# Fitting a minibinder to an Enterobacterales toxin

A tryptophan, with its broad double ring, is the most distinctive residue of the binding site on this toxin from Enterobacterales. It sits on a helix, in a surface that mixes hydrophobic, polar and acidic side chains and extends onto neighboring strands.

The target, which may be one domain of the toxin: MLVKKINLTPKALEDLENIWFYSQQHFGMNKADEYINRISAIFDVLSQHEIGTRRDELGENILSIPIEKHVIFFISSPLDIVIIRILNQAQDINITTFWK

The starting design, a minibinder of 94 residues: MSEEEKELAKKIRKFARKYFRKFEKLLEEEGLDSLENIILSPFSPLPPPERVRKLAKEAKEELEKIRKESPRAEPGFFMIALNQLEKVAEEEEQ

The predicted pose of the binder on its target:
């Protein structure tokens, strides 16, 4: 079984920072780091397994998978997983805000 | 949460955004910031490993300066993202 590389876009990195800062403000740095670690653990799962829900309305080859209060959006290719966005489940997601 | 922790968190956020913007600019300079490059590229969406590694090293060095001033500074979200990028760059060299 091949293990795919995990690549994060600048937007995905910013999403992680926003999640951390919000969590830190409400629950403290330890809880924020724990949540980020759980999100990162999903990246490891994606690198090893072909899972996720197709999101064709957002773009060709876009997949999503939920994690607690957020949804990870990514592209899976033969060699790489590209993490595009990590958005709150309550957000109204459309093609304009997703790629912006 | 103490006022010291709030100020440290703001400092960490400012530091992280500085380097996220530098990474974004690096992708723009390499032509990797478009939707087409992300979705349809036949190659890795990351820039050359040496450029990613250099940026990561600069960020780590600046973080270490922050840690000397505030030993509790360990921005897990940034270190996780940075380690993922470094891991990719190191494997590309093999």
């Amino acid at each position: 079984m091949l293990v795919k590389k995990i690549n994060l876009t600048p937007k995905a990195l910013e999403d992680l920072e926003n999640i951390w800062f919000y969590s830190q403000q409400h629950f403290g740095m330890n809880k924020a780091d724990e949540y980020i670690n759980r999100i990162s653990a999903i990246f490891d799962v994606l690198s090893q397994h072909e899972i996720g829900t197709r999101r064709d309305e957002l773009g060709e080859n876009i997949l999503s998978i939920p994690i607690e209060k957020h949804v990870i959006f990514f592209i899976s290719s033969p060699l790489d997983i590209v993490i595009i966005r990590i958005l709150n489940q309550a957000q109204d997601i459309n093609i304009t805000t997703f790629w912006k | 949460m103490s006022e010291e922790e709030k100020e440290l968190a703001k400092k960490i956020r400012k530091f992280a955004r500085k380097y996220f913007r530098k990474f974004e600019k690096l992708l723009e300079e390499e032509g990797l910031d478009s939707l087409e490059n992300i979705i349809l590229s036949p190659f890795s969406p990351l820039p050359p490993p040496e450029r990613v590694r250099k940026l990561a090293k600069e960020a780590k060095e600046e973080l270490e300066k922050i840690r000397k001033e505030s030993p509790r500074a360990e921005p897990g979200f940034f270190m996780i993202a940075l380690n993922q990028l470094e891991k990719v760059a190191e494997e590309e060299e093999q």

All structures and binding effects here are computed, and none is measured in a laboratory. Each step changes the binder and compares it with the reference, meaning the best design so far, initially the starting one.

## 1. Positions 76 and 84

In binder helix 4, G76 grazes target D33 and I36, and Q84 rests on target L8. What follows from G to H at position 76 with Q to L at position 84?

Prediction: The calculation strongly disfavors the pair and finds no reliable bound arrangement. Crowding by histidine or loss of the glutamine amide could be responsible.

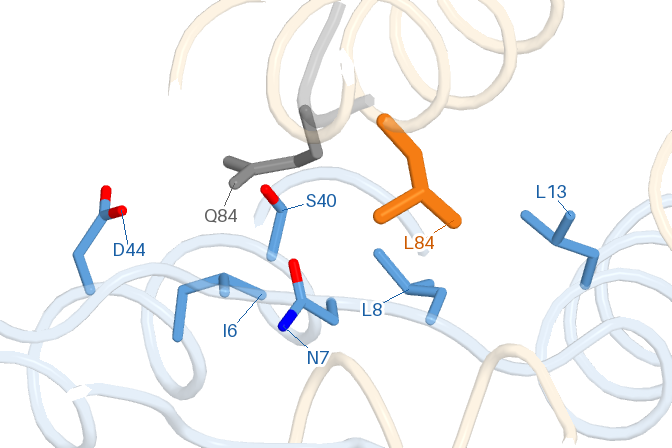
Q to L at position 84, overlaid on the reference pose, with the old side chain gray, the new one orange and target residues, including N7, L8 and L13, blue. Only one of the repeated predictions is pictured each time, with dashes for its possible hydrogen bonds; the text goes by what most predictions agree on, which may be fewer bonds.

## 2. Positions 77 and 88

On the same helix, F77 nestles among target L16, E17, W20 and I36, while V88 skims target N7. How does the binder fare with F to V at position 77 and V to S at position 88?

Prediction: Binding is predicted to weaken greatly, and no convincing complex emerges. Valine probably cannot fill the space the ring occupies, though the serine may also contribute.

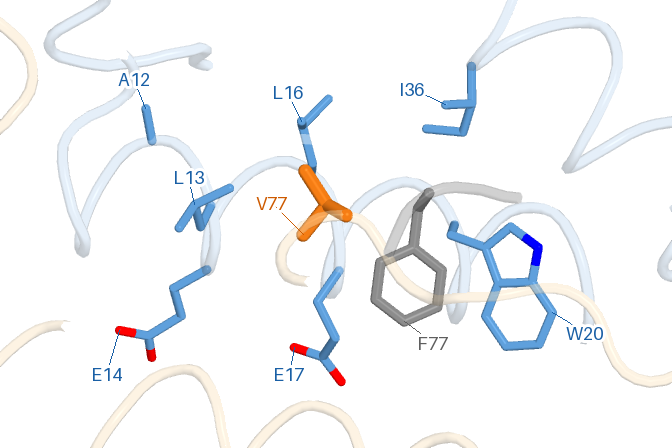
F to V at position 77, overlaid on the reference pose near target L16, E17, W20 and I36.

## 3. Position 13

R13, in binder helix 1, lies against target E17 and F21, forming a salt bridge with E17 and a hydrogen bond with target N18. What does R to K at position 13 do?

Prediction: It is predicted to impair binding severely, and the binder cannot be placed with confidence. Lysine keeps the charge, so arginine's flat, branched tip seems to matter.

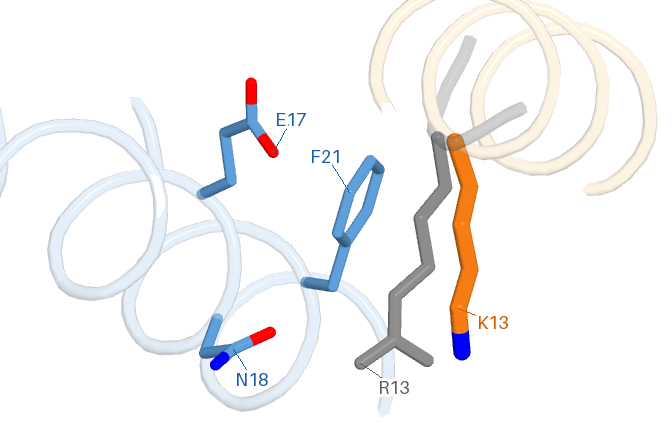
R to K at position 13, beside target E17, N18 and F21.

## 4. Position 9

One turn earlier in helix 1, A9 presses against target W20 and Q24. What is the effect of A to G at position 9?

Prediction: The change is strongly favored by the calculation, and this design becomes the reference. G9 only brushes target W20, F21, Q24 and Q25, but the backbones of binder E5 and K6 gain hydrogen bonds to target Q24 and Q25, respectively. Removing the methyl group probably lets the helix settle closer, outweighing glycine's usual cost to helix stability.

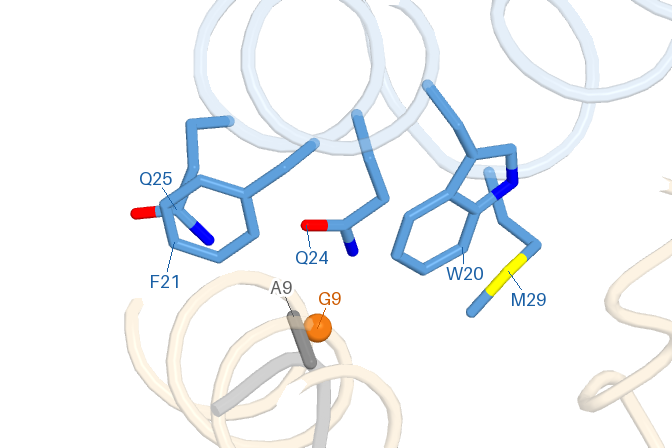
A to G at position 9, facing target W20, F21, Q24 and Q25.

## 5. Positions 13 and 75

Binder R13 now simply leans on target E17 and F21, and loop residue P75 just reaches target D33. What about R to H at position 13 with P to K at position 75?

Prediction: The pair is predicted to weaken binding and is dropped. H13 keeps both neighbors and hydrogen bonds to E17, while K75 stays marginal. Binder R17 loses its packing against target E17, as K6 does against target Q25, which may outweigh the new bond.

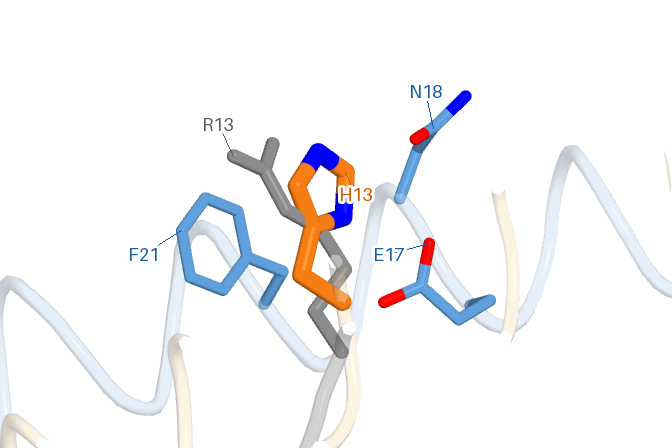
R to H at position 13, with target E17, N18 and F21.

## 6. Positions 43 and 70

Binder F43 and S70 lie in loops and make no lasting contact with the target. What comes of F to L at position 43 and S to N at position 70?

Prediction: Together they are predicted to improve binding, and both join the reference. Neither new residue engages the target, yet binder I80 gains contact with target L16, and Q84 meets target L13 and hydrogen bonds to target N7. The contacts do not explain how these distant changes act.

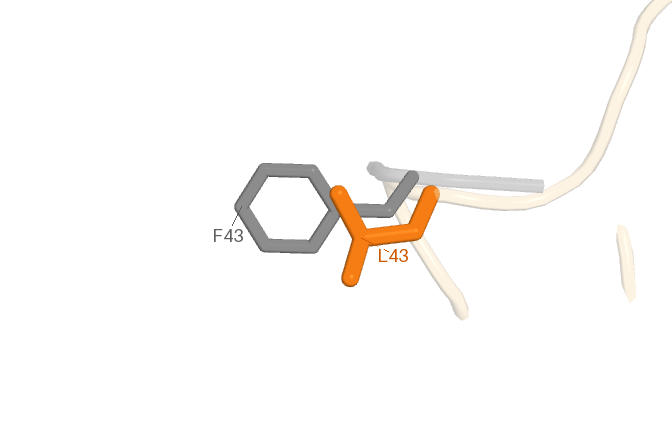
F to L at position 43, with no target residue near enough to draw.

## 7. Positions 13 and 39

Binder R13 still lies on target E17 and F21, and I39, in helix 2, touches target V82. How does R to H at position 13 fare alongside I to V at position 39?

Prediction: This combination is disfavored by the calculation. H13 again hydrogen bonds to target E17 while binder R17 loses its packing there, and the shorter V39 gives up V82 for a glancing contact with target T9. The repeated pattern casts suspicion on histidine without isolating it.

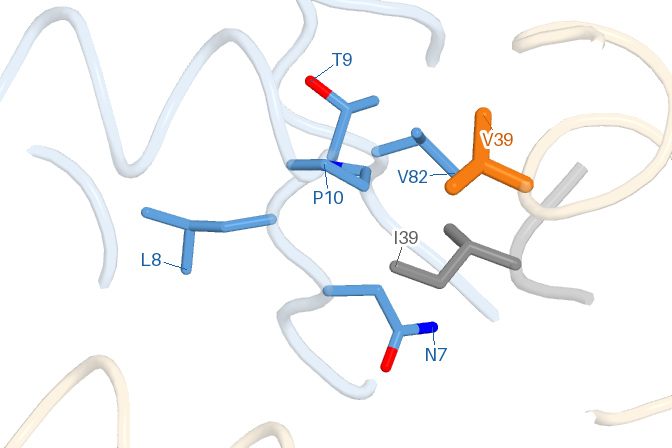
I to V at position 39, near target T9, P10 and V82.

## 8. Positions 6 and 9

Binder K6 holds target Q25 through packing and a backbone hydrogen bond, and G9 sits lightly over target W20, F21, Q24 and Q25. What happens with K to H at position 6 and G to H at position 9?

Prediction: The changes are predicted to impair binding sharply, leaving no dependable pose. A ring at position 9 plausibly holds the helices apart, although position 6 may share the blame.

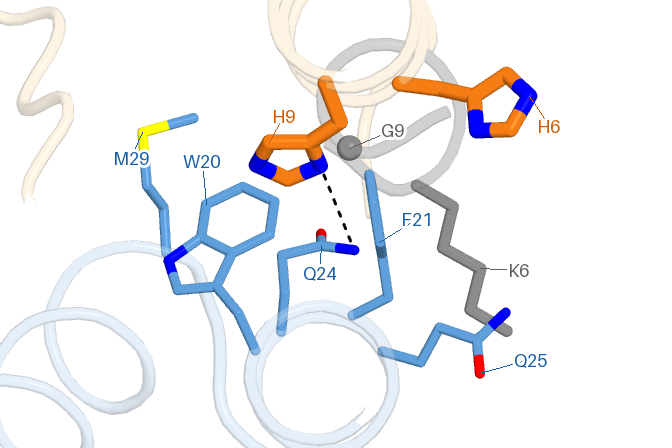
G to H at position 9 and K to H at position 6, opposite target W20, F21, Q24 and Q25.

## 9. Positions 46 and 74

In the binder's loops, L46 has no regular target partner and E74 hardly reaches target D33. Where do L to A at position 46 and E to K at position 74 lead?

Prediction: Binding is predicted to strengthen, so the reference takes both changes. K74 lies against target M29 and D33 and hydrogen bonds to target N30, and the backbone of binder G76 now bonds to D33. A46 stays out of contact. Replacing a negative charge with a positive one beside an aspartate is the likelier cause, though it is not tested alone.

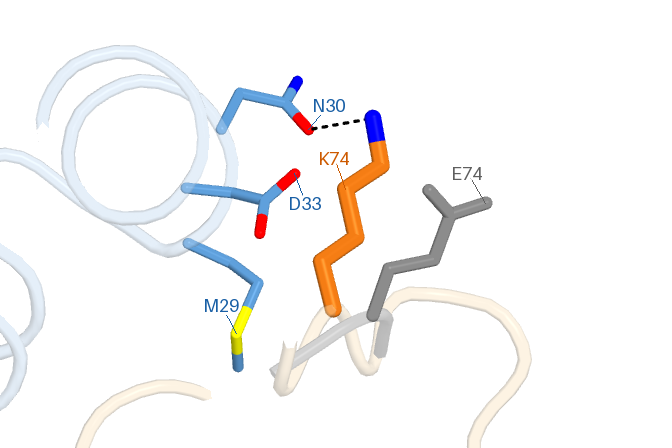
E to K at position 74, beside target M29, N30 and D33.

## 10. Position 35

L35, in binder helix 2, rests on the ring of target P10. How does the design respond to L to V at position 35?

Prediction: The calculation heavily disfavors it. V35 still touches P10, but binder G76 loses its bond to target D33, and Q84 loses its bond to target N7 and its packing on target L13. Valine, shorter and less suited to helices, may alter how the whole binder sits.

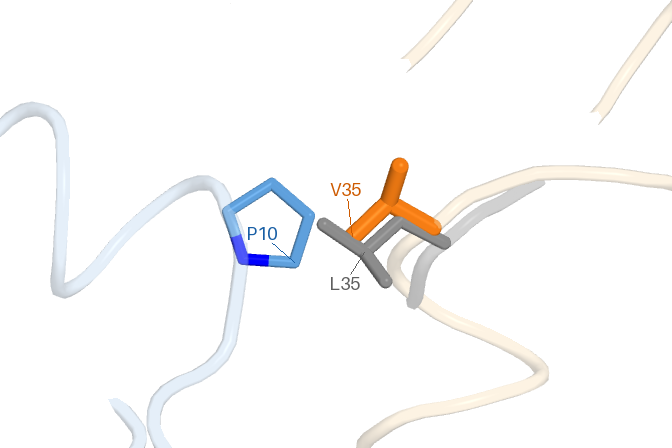
L to V at position 35, next to target P10.

## 11. Positions 39 and 76

Binder I39 now skims target N7 through P10 and V82, while G76 bonds through its backbone to target D33. What results from I to L at position 39 with G to K at position 76?

Prediction: They are predicted to impair binding. L39 meets target I62, I75 and W99. K76 keeps the backbone bond, lies along target D33, I36 and N37, and hydrogen bonds to N37. However, binder L35 and E36 leave target P10, and I12 leaves target M29, suggesting that the new contacts displace more useful ones.

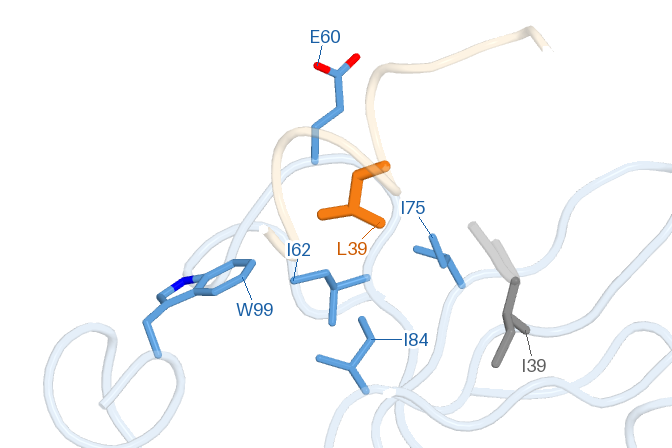
I to L at position 39, with the old binder overlaid on the new pose, near target I62, I75 and W99.

## 12. Positions 9 and 84

Binder G9 grazes the patch around target W20. Q84 contacts target N7, L8 and L13, with hydrogen bonds to N7 and the L8 backbone. What of G to L at position 9 and Q to Y at position 84?

Prediction: Binding is predicted to weaken drastically, with no trustworthy pose. Leucine probably crowds the target helix, and tyrosine is unlikely to reproduce the amide's bonds. Either could be enough.

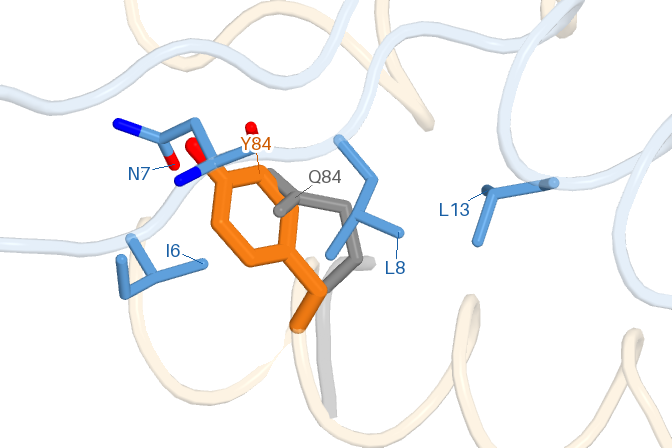
Q to Y at position 84, overlaid on the reference pose by target I6, N7, L8 and L13.

## 13. Positions 13 and 17

Binder R13 and R17 both touch target E17, R17 through a salt bridge, and R13 also meets target F21. What do R to E at position 13 and R to A at position 17 bring?

Prediction: The pair is strongly disfavored by the calculation, which yields no confident complex. A likely reason is that E17 loses both positive partners and faces a like charge instead.

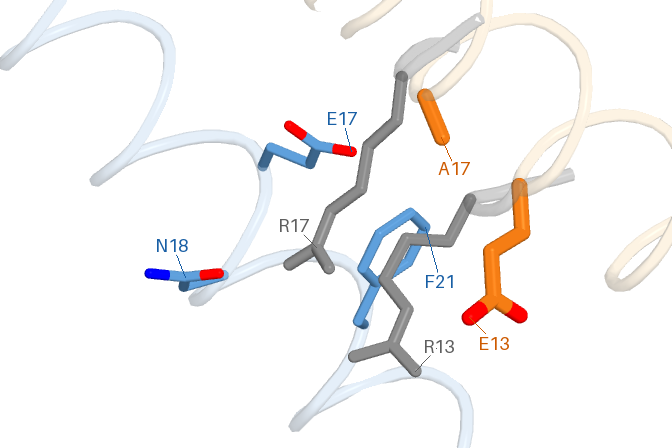
R to E at position 13 and R to A at position 17, with target E17, N18 and F21.

## 14. Positions 74 and 76

Binder K74 engages target M29, N30 and D33, and the G76 backbone bonds to D33. How do K to R at position 74 and G to L at position 76 compare?

Prediction: These changes are predicted to weaken binding. R74 only brushes D33, while L76 keeps the backbone bond and presses on target D33, I36 and N37. The binder shifts, losing contacts with target M29 and P10. As in steps 1 and 11, bulk at position 76 may be the trouble, but it is never added alone.

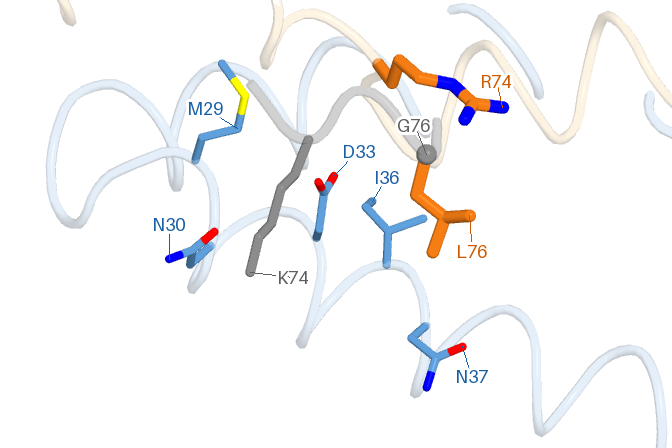
G to L at position 76 and K to R at position 74, among target M29, N30, D33, I36 and N37.

## 15. Position 35

Binder L35 offers target P10 a hydrophobic surface. What does L to R at position 35 do?

Prediction: It is predicted to impair binding greatly. R35 finds no stable partner, binder E36 also leaves P10, and K6 loses its packing on target Q25. A long, charged side chain seems a poor match for proline's nonpolar ring.

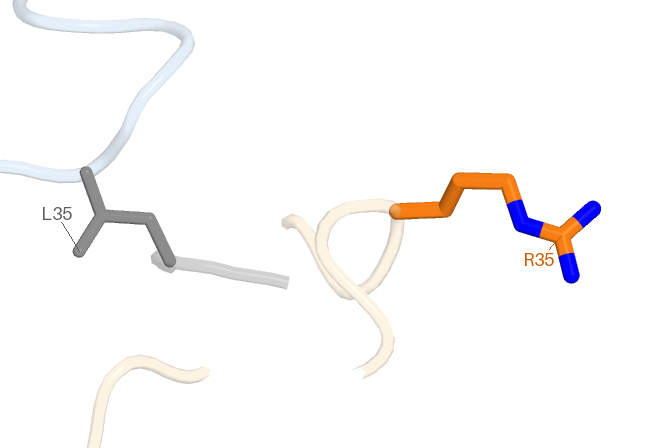
L to R at position 35, with the old binder overlaid on the new pose and no target residue close enough to show.

## 16. Positions 35 and 39

With binder L35 on target P10 and I39 loosely touching the same region, what follows from L to P at position 35 and I to V at position 39?

Prediction: The calculation disfavors the pair. P35 makes no sustained contact, V39 just reaches target I75, and binder E24 comes near target E14, a like charge. Proline may distort helix 2, whose E36 also loses target P10.

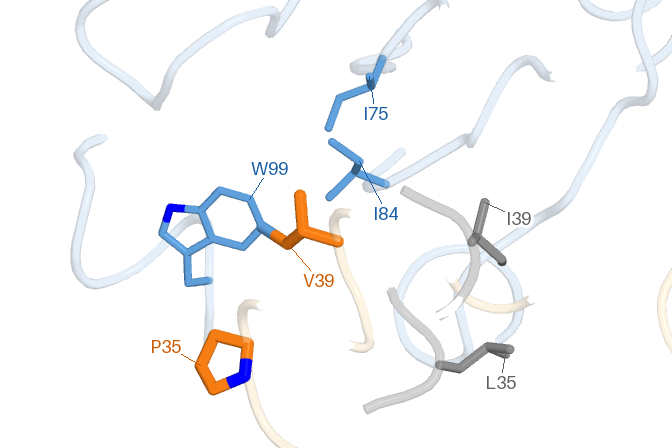
L to P at position 35 and I to V at position 39, with the old binder overlaid on the new pose, near target I75, I84 and W99.

## 17. Positions 36 and 74

Binder E36 leans on target P10, and K74 lies on target M29 and D33 while bonding to N30. What is the effect of E to F at position 36 with K to M at position 74?

Prediction: Binding is predicted to weaken substantially. F36 has no regular partner, M74 scarcely meets D33, and the pose moves, breaking hydrogen bonds from helix 1 to target Q25 and M29. Methionine lacks lysine's charged tip, which may explain part of the loss.

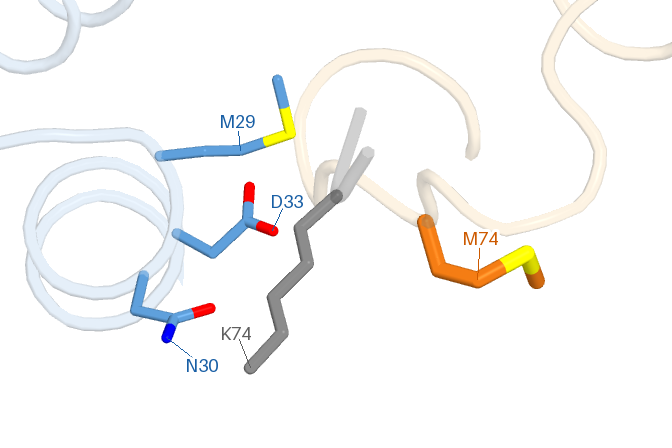
K to M at position 74, beside target M29, N30 and D33.

## 18. Positions 12 and 72

I12, in binder helix 1, sits against target W20 and M29, and loop residue R72 grazes M29. How do I to Y at position 12 and R to P at position 72 fare?

Prediction: They are heavily disfavored by the calculation. Y12 keeps both partners and P72 has none, while helix 4 loses hydrogen bonds to target D33 and N7. The larger ring or a stiffer loop may displace that helix.

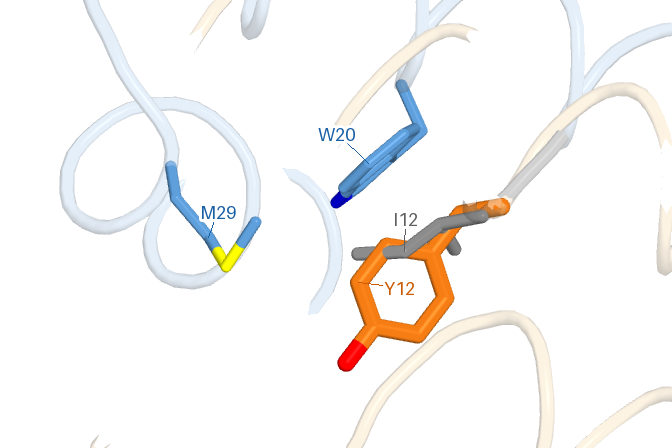
I to Y at position 12, against target W20 and M29.

## What this target wants from a binder

The best design comes from step 9 and is predicted to bind far better than the start. It carries A to G at position 9, F to L at position 43, L to A at position 46, S to N at position 70 and E to K at position 74.

Its sequence: MSEEEKELGKKIRKFARKYFRKFEKLLEEEGLDSLENIILSPLSPAPPPERVRKLAKEAKEELEKIRKENPRAKPGFFMIALNQLEKVAEEEEQ

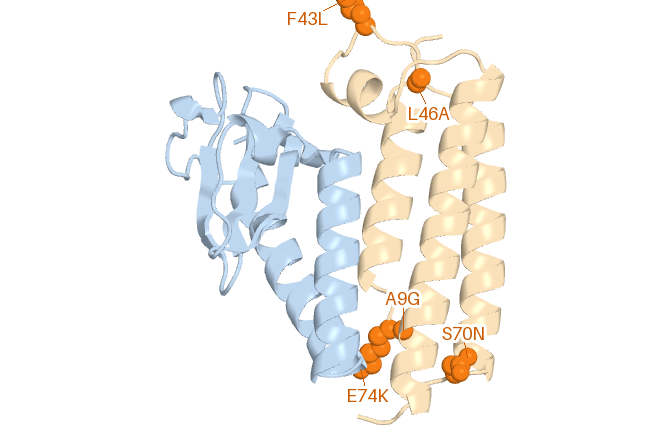
The final complex, with the target pale blue, the binder pale orange and the side chains that differ from the start as orange spheres.

In binder helix 1, the predictions favor glycine at position 9, where the backbone approaches the target helix bearing W20. It is the only gain traced to a single change. They also favor arginines at positions 13 and 17 beside target E17, and even lysine is a poor substitute at 13.

Hydrophobic contacts in the favored design come from binder I12 and F77 around target W20, from F20, I80 and A81 around target L13 and L16, and from L35 on target P10. Leucine at 35 is strongly preferred to valine or arginine. On the weaker evidence of paired changes, the predictions favor lysine at 74 and glycine at 76 near target D33, and glutamine at 84 bonding to the target strand at N7 and L8.

They argue against bulk at positions 9 and 76, acidic side chains facing target E17 or D33, and new local contacts that come at the expense of those with target P10 and M29.